Q: A glutamine stands out on one helix of the target, a polar side chain beside a patch of hydrophobic ones. The protein is YdfH, a putative HTH-type transcriptional regulator from Moorella, possibly just one domain of it, and the design is an 88-residue minibinder.

Target: METLRGLDVIQPVMGQKVYEQIKEAIINNTIKPGTMIQERILAEKLGVSRTPVREALRRLNSEGLIELIPGKGATVTKITIEDIREIMQVREPLECLAVKLAAERIQPQDIKYLEEMIANWDKEINCTDPAQINFQSLSTKDIAFHEYIVEIAGNKRLASILNMLRDQIRRITFLTQDNKNRIETSFPQHLKILEALKQRDPAAAEENMRQHMQSIKEYYYDWFGFKEANL

Starting binder: GDDDDDEEDDAEYEAKTQKLLNEFREELAKVRRRGSDDEAEEIEEVAEKYAEKNEELLEEFPGVSEEVASALAIAVGIAIIIAEDEAQ

Folding the sequences together gives this model.
């Protein structure tokens, strides 16, 4: 009993790394929705005890990324059209509130930072061979743009509520930003939002964000409809 | 010591590991977007490539413990397991 506790210090570090790597694999869709993760097999193949794997799976379950299967392991949760509808129903008004507040609070250094984000995005789209576009990087930048606006908004409750949806928003973003045409559609929408923020115009910022959120929702419905029709 | 401080070596190892991990994730994402009939085999090939890079990095930093050094190895292992399951 006590001898194993010296190893327990090493096990928590390993458990955190197992958790992080499974989570990122789910978020970036390396592990497909619906995939079975067997606790015993994962522990065996990674050369670790089952304890850190079990703890990682419990954390992932509490975060809604997997569903535990008693005695067996877990399945990665699926993203349904209903999930998208519910997420967007909550996300849209909160992102609109965030950008409204950000328009009242934005500082010159915030404007410069957002301009840099957009310039780097533009450079990637226009200077990269379409076959070499790094859609993971573009998705990361898209997410970062919205999250920085929430940060400028400075409403901790707003940030906390959006953070509860963060993992599912990231999963959907990484899954669906898979072609240049979608990026070219969304880029001018981000520019319109930044322009309203630079003018410190809360009403224009809100309307531009609302239009952007509607565009995203329509794209997600089309994307999921197209995928199901071609299975 | 001079430039052989364990903290500096750990930080350099972690930076190089994070760079390799980011590259690994992007290569896997490209395989998933292609969605070829050989997807599982392609995932395994990418995973083997980065397993080798991880071994080379560990040889460069022999003072780093395997428990601390595991992030890329775990990510690679997960990808291999998933590819085997998907190959059925």
């Amino acid at each position: 009993m006590e001898t194993l506790r010296g190893l327990d210090v090493i096990q928590p570090v390993m458990g955190q790394k197992v958790y992080e790597q499974i989570k990122e694999a789910i978020i970036n869709n390396t592990i497909k929705p619906g995939t079975m993760i067997q606790e015993r097999i994962l522990a065996e193949k990674l050369g670790v005890s089952r304890t850190p794997v079990r703890e990682a799976l419990r954390r992932l379950n509490s975060e809604g990324l997997i569903e535990l299967i008693p005695g067996k392991g877990a399945t990665v949760t699926k993203i349904t059209i209903e999930d998208i509808r519910e997420i967007m129903q909550v996300r849209e008004p909160l992102e609109c509130l965030a950008v409204k507040l950000a328009a009242e609070r934005i500082q010159p250094q915030d404007i410069k930072y957002l301009e840099e984000m957009i310039a780097n995005w533009d450079k990637e789209i226009n200077c990269t061979d379409p076959a070499q576009i790094n859609f993971q990087s573009l998705s990361t930048k898209d997410i970062a743009f919205h999250e920085y606006i929430v940060e400028i908004a400075g409403n901790k409750r707003l940030a906390s509520i959006l953070n509860m949806l963060r993992d599912q928003i990231r999963r959907i973003t990484f899954l669906t930003q898979d072609n240049k045409n979608r990026i070219e559609t969304s880029f001018p929408q981000h520019l319109k939002i930044l322009e309203a923020l630079k003018q410190r115009d809360p009403a224009a910022a809100e309307e531009n964000m609302r239009q952007h959120m509607q565009s995203i929702k329509e794209y997600y419905y089309d994307w999921f409809g197209f995928k199901e029709a071609n299975l | 010591g001079d430039d052989d401080d364990d903290e500096e070596d750990d930080a350099e190892y972690e930076a190089k590991t994070q760079k390799l991990l980011n590259e690994f994730r992007e290569e896997l994402a490209k395989v998933r977007r292609r969605g070829s009939d050989d997807e599982a085999e392609e995932i395994e090939e990418v995973a083997e490539k980065y397993a080798e890079k991880n071994e080379e990095l560990l040889e460069e930093f022999p003072g780093v413990s395997e428990e601390v050094a595991s992030a890329l190895a775990i990510a690679v292992g997960i990808a291999i397991i998933i590819a085997e399951d998907e190959a059925q």

How do the two meet?

A: That glutamine is the target's Gln21, and the binder's first and third helices both reach it. The third also covers the hydrophobic patch, while the first extends toward the target's Lys32 and Gln136. Every structure and outcome here is a computed prediction, untested in the laboratory.

Q: Each round makes replacements in the binder and compares the result with the current lead, initially the starting design. What does Arg25Leu do?

A: The modelled interaction gets much weaker. Arg25, on the first helix, hydrogen bonds to the target's Gln21 and rests against its Glu24. With leucine, the binder has no reliable placement on the target. Leucine's side chain cannot form hydrogen bonds, which may be the reason.

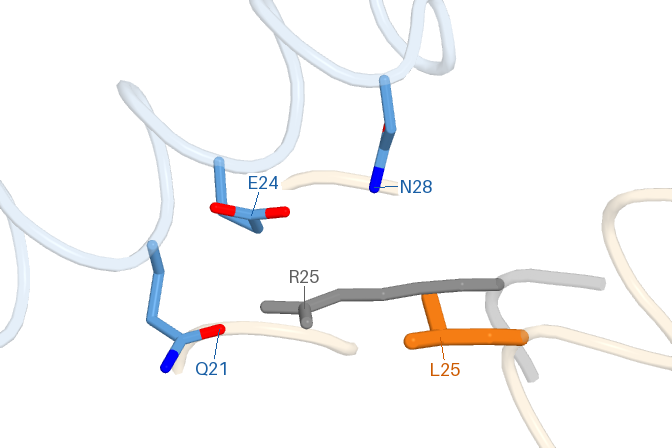
Arg25Leu near the target's Gln21, Glu24 and Asn28, with the old side chain gray, the new one orange and target residues blue. Dashes in these pictures mark polar contacts in a single prediction; some don't hold up in repeat predictions, and the text doesn't count them.

Q: What about Arg32Glu, farther along that helix?

A: Predicted affinity decreases sharply. Arg32 hydrogen bonds to the backbone of the target's Thr30 and lies against its Lys32, despite their shared positive charge. Glutamate might seem a better partner for lysine, but no dependable complex emerges. It cannot donate a hydrogen bond to a backbone carbonyl, and that probably matters more.

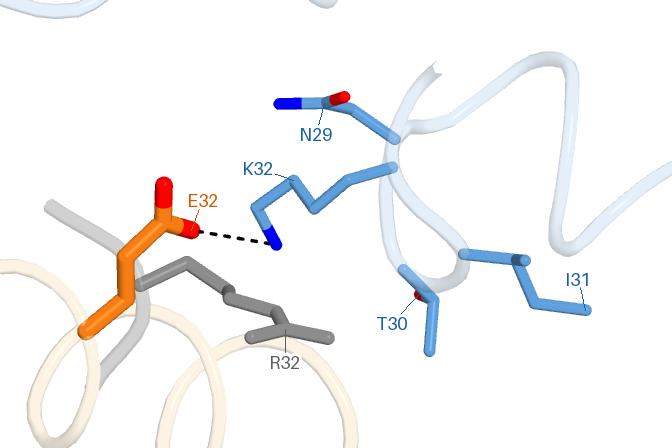
Arg32Glu beside the target's Asn29, Thr30, Ile31 and Lys32.

Q: And Arg32Met?

A: This brings a large predicted loss, again with no trustworthy binding arrangement. Methionine is long, flexible and uncharged, but it lacks arginine's hydrogen bond donors. Its result suggests that length alone cannot hold the target's loop around Thr30.

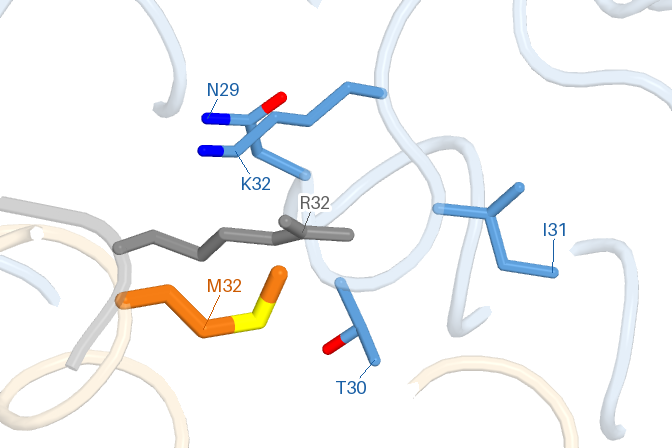
Arg32Met next to the target's loop from Asn29 to Lys32.

Q: How does Arg25Tyr fare?

A: It is predicted to bind far better and becomes the current lead. Tyrosine keeps arginine's contacts with the target's Gln21 and Glu24, adds a hydrogen bond to the Gln21 backbone, and lies against Ala25 and Asn28. A broad ring with a polar tip seems to suit this partly polar helix face. Elsewhere, the binder's Leu21 meets the target's Gln21, its Glu26 bonds to Asn134, and its Ile81 reaches Ile41.

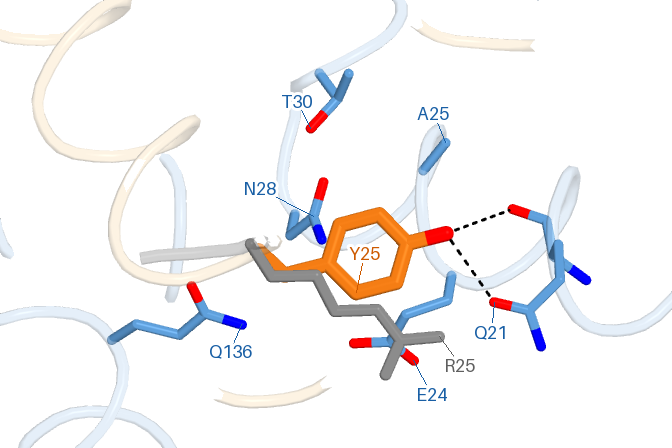
Arg25Tyr among the target's Gln21, Glu24, Ala25 and Asn28.

Q: What follows from Glu86Gln?

A: The modelled interaction weakens greatly. Glu86, late in the third helix, only grazes the target's Lys32, and glutamine makes no lasting contact. The binder also loses its Glu39 salt bridge to Lys32, along with the packing of its Leu21 and Ile81 on the target's Gln21 and Ile41. The negative charge may help position the binder, but so faint a contact leaves the size of the drop unexplained.

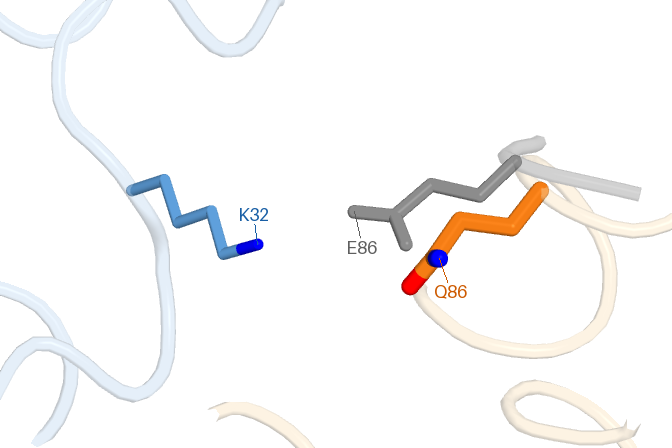
Glu86Gln near the target's Lys32.

Q: What is the result of Tyr25Val?

A: It is predicted to impair binding severely. Valine touches the target's Asn28 and Gln136 but gives up tyrosine's hydrogen bonds to Gln21 and its cover of Glu24 and Ala25. The binder's Leu21 contact and the bond from its Glu26 to the target's Asn134 go too. Together with leucine, this suggests that position 25 needs reach and a polar group.

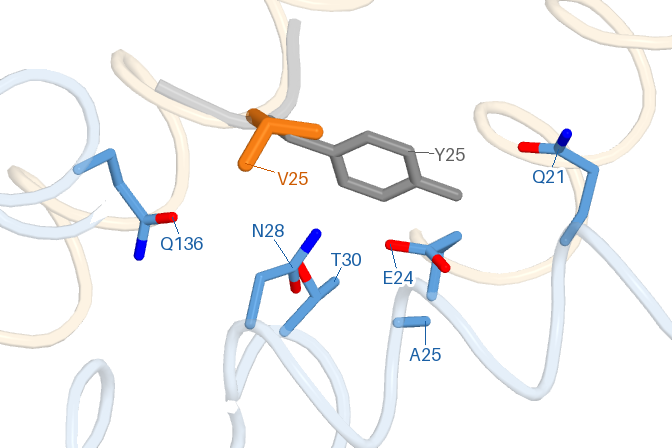
Tyr25Val with the target's Gln21, Glu24, Asn28 and Gln136.

Q: And Ala71Val, in the third helix?

A: Predicted affinity decreases. Alanine just brushes the target's Gln21, whereas valine presses against its Lys17. Meanwhile, the binder's Leu21 leaves Gln21, and its Tyr25 loses the bond to that residue's backbone. The added bulk may nudge the helices out of their closer fit.

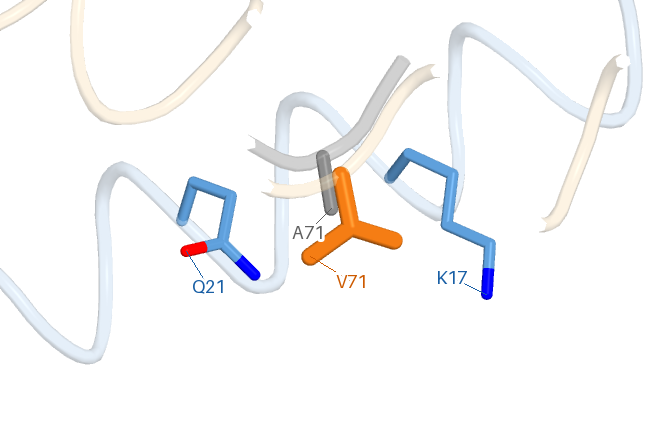
Ala71Val facing the target's Lys17 and Gln21.

Q: What happens with Arg32Tyr+Val68Leu?

A: The pair is predicted to bind much worse. In the current lead, Arg32 bonds to the backbone of the target's Asn29 and Thr30, while Val68 scarcely meets its Lys17. The variant has no convincing placement. Losing arginine is a plausible cause given the earlier rounds, but the two replacements cannot be separated here.

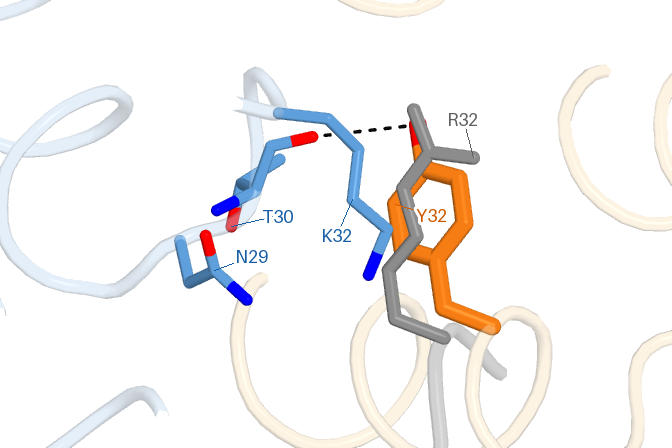
Arg32Tyr beside the target's Asn29, Thr30 and Lys32.

Q: How about Ile78Leu?

A: The predicted loss is large. Ile78, in the third helix, fits against the target's Gln21, Ile22 and Ile31, and leucine misses Ile31. The binder's Tyr25 picks up the target's Thr30 but loses Ala25 and the Gln21 backbone bond, and the binder's Leu21 loses its contact too. Since these side chains are isomers, the position of the branch seems to decide the fit.

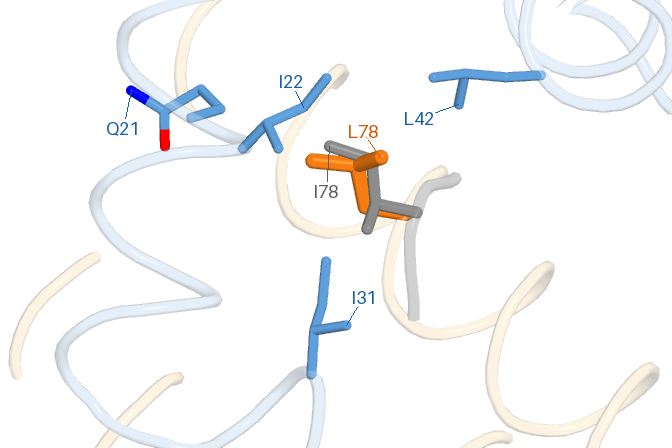
Ile78Leu among the target's Gln21, Ile22, Ile31 and Leu42.

Q: What does Ile81Val do?

A: Predicted affinity increases, and this becomes the current lead. Valine keeps isoleucine's contacts with the target's Ile41, Leu42 and Lys45, and the binder's neighboring Ile80 now reaches Lys45 as well. Trimming one carbon while keeping the branch near the backbone may let the third helix settle closer.

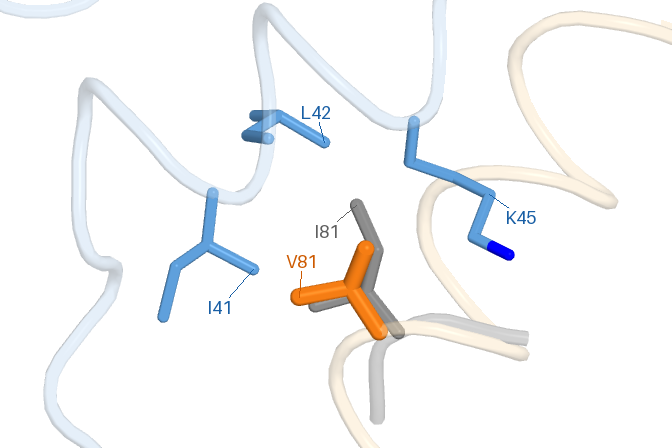
Ile81Val against the target's Ile41, Leu42 and Lys45.

Q: And Ile43Leu+Asp85Gln?

A: Together they give a predicted gain, and both join the current lead. Position 43, in the second helix, has no lasting target contact with either side chain. Asp85 hardly reaches the target's Met36 and Gln38, while the longer glutamine hydrogen bonds to the Met36 backbone and to Gln38. The binder's Glu26 also gains a bond to the backbone of the target's Gln136. Glutamine's amide offers the more visible explanation, but neither replacement is tested alone.

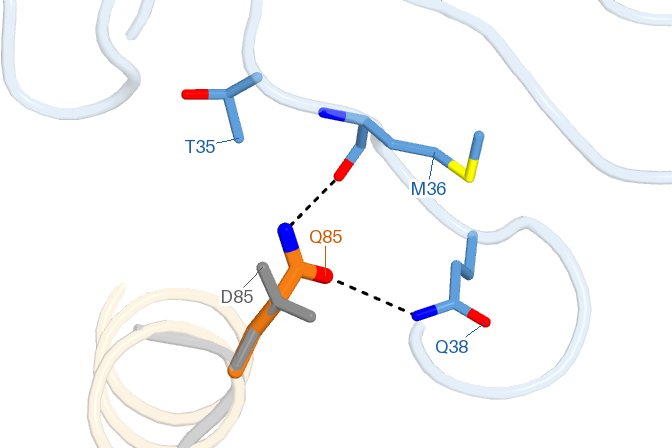
Asp85Gln beside the target's Thr35, Met36 and Gln38.

Q: What comes of Glu66Gly?

A: Predicted affinity stays about the same, so the current lead stands. Neither glutamate nor glycine holds a contact with the target from this third-helix position, which probably explains why the side chain is dispensable.

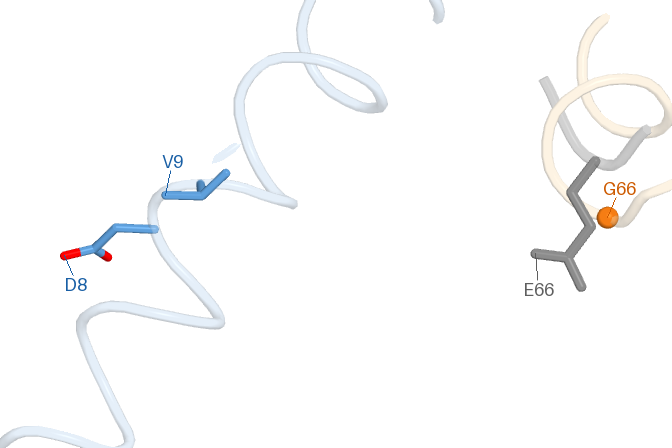
Glu66Gly with the target's Asp8 and Val9.

Q: What about Glu26Ser, on the first helix?

A: The modelled interaction is essentially unchanged, and the replacement is not kept. Glutamate lies against the target's Asn134 and Gln136 and bonds to the backbone of Phe135 and Gln136. Serine trades these for a hydrogen bond to Asn134, so a small polar group appears to suffice.

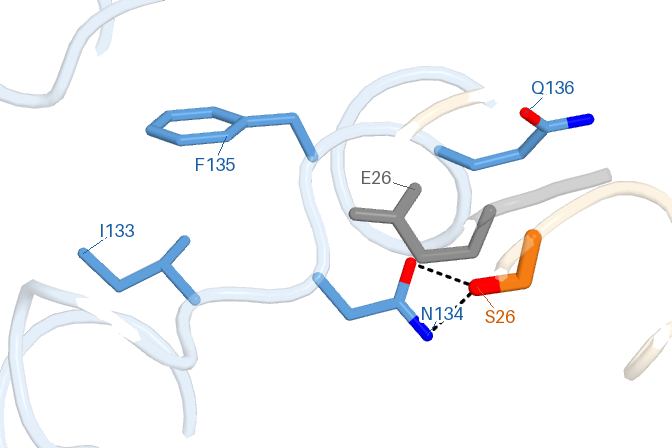
Glu26Ser near the target's Ile133, Asn134, Phe135 and Gln136.

Q: How does Ala29Lys turn out?

A: It is predicted to bind worse. Alanine sits against the target's Gln136, while lysine gives that up and stretches to the backbone of its Phe174 and Gln177. Those new hydrogen bonds may not repay the cost of pinning down a long, charged side chain and losing a compact contact.

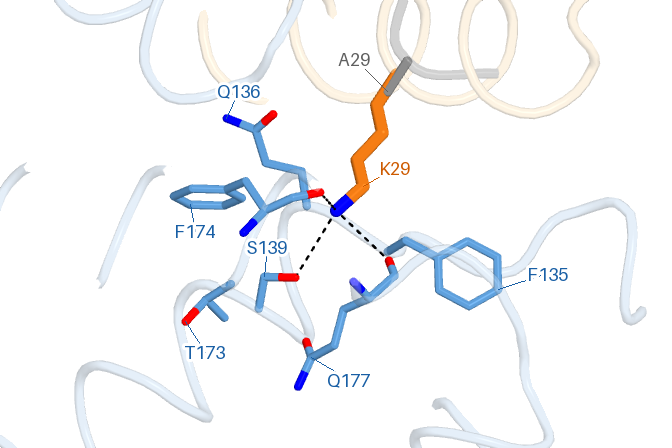
Ala29Lys near the target's Gln136, Phe174 and Gln177.

Q: And Glu26Ser+Glu44Lys?

A: There is no clear change in predicted affinity, and neither is carried forward. Serine again swaps glutamate's contacts for a bond to the target's Asn134. Position 44, in the second helix, stays clear of the target with either charge. The binder's Glu84 loses a salt bridge to the target's Lys45, at no evident net cost.

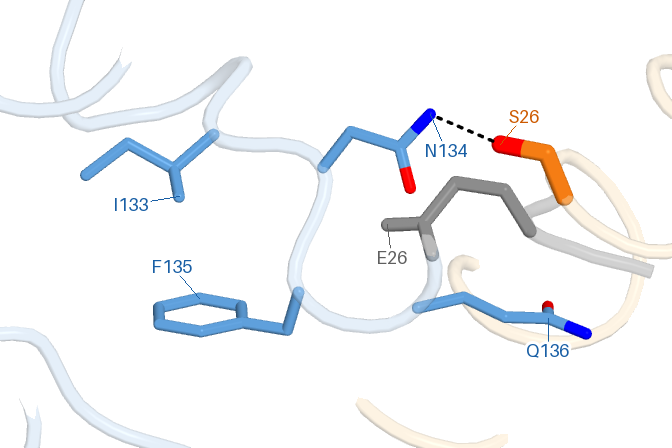
Glu26Ser alongside the target's residues Ile133 to Gln136.

Q: What does Glu39Gln do?

A: Predicted binding holds about level, leaving the current lead in place. Glu39, on the second helix, forms a salt bridge with the target's Lys32, which glutamine only skims. The binder's Tyr25 regains the target's Ala25 and the Gln21 backbone bond, while its Ile78 loses Ile31. These shifts may offset one another, or the salt bridge may contribute little.

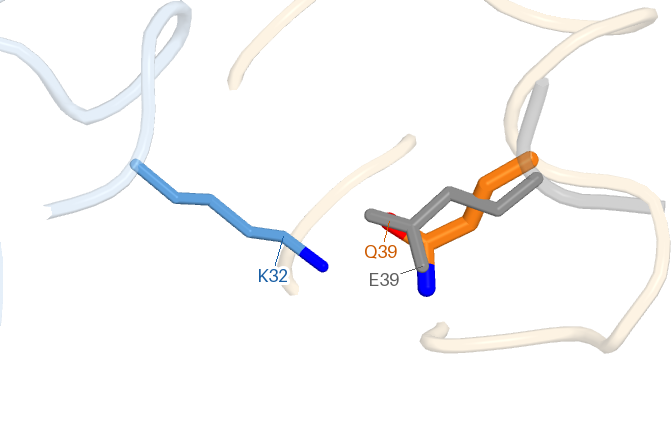
Glu39Gln beside the target's Lys32.

Q: And Lys30Trp?

A: The modelled interaction is about as strong as before, so lysine stays. From the first helix, it lightly touches the target's Ala131, Gln132 and Ile133, whereas tryptophan bonds to the Ala131 backbone. The binder's Tyr25 recovers its bond to the target's Gln21 backbone, and its Glu26 exchanges the Gln136 backbone bond for one to Asn134. The extra contacts bring no apparent advantage.

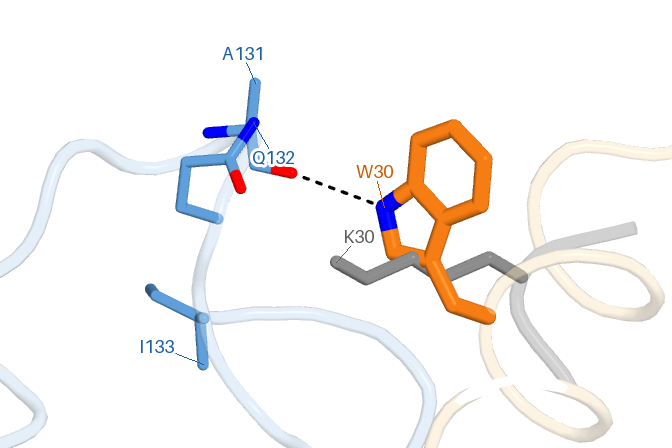
Lys30Trp near the target's Ala131, Gln132 and Ile133.

Q: Which design comes out best overall?

A: The one carrying Arg25Tyr+Ile43Leu+Ile81Val+Asp85Gln. It is predicted to bind far better than the starting design, and its interface is modelled with confidence.

Final binder: GDDDDDEEDDAEYEAKTQKLLNEFYEELAKVRRRGSDDEAEELEEVAEKYAEKNEELLEEFPGVSEEVASALAIAVGIAIVIAEQEAQ

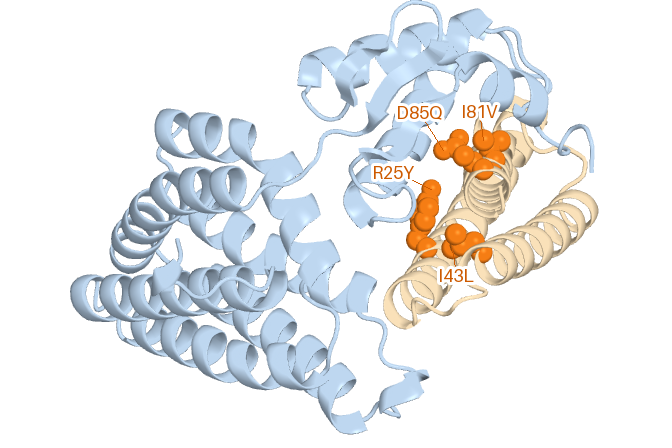
The whole final complex, with the target pale blue, the binder pale orange and side chains that differ from the start as orange spheres.

Q: What does this target want from a binder?

A: On the first helix, the predictions favor tyrosine at 25, offering a ring and a hydrogen bond around the target's Gln21, and arginine at 32, bonding to the backbone of its Asn29 and Thr30. On the third, they favor a closely fitted hydrophobic face, with isoleucine at 78 and valine at 81. The binder's Ile74 and Ile82 complete that face, though neither is varied. Glutamine at 85 suits the target's Met36 and Gln38, with the caveat that it arrives with Leu43.

The predictions argue against leucine or valine at 25, giving up Arg32, leucine at 78, and neutralizing Glu86. They also prefer alanine to the larger side chains tried at 29 and 71. Binder positions 26, 30, 39, 44 and 66 tolerate the replacements tried, so the priority is a snug core supported by well-placed hydrogen bonds.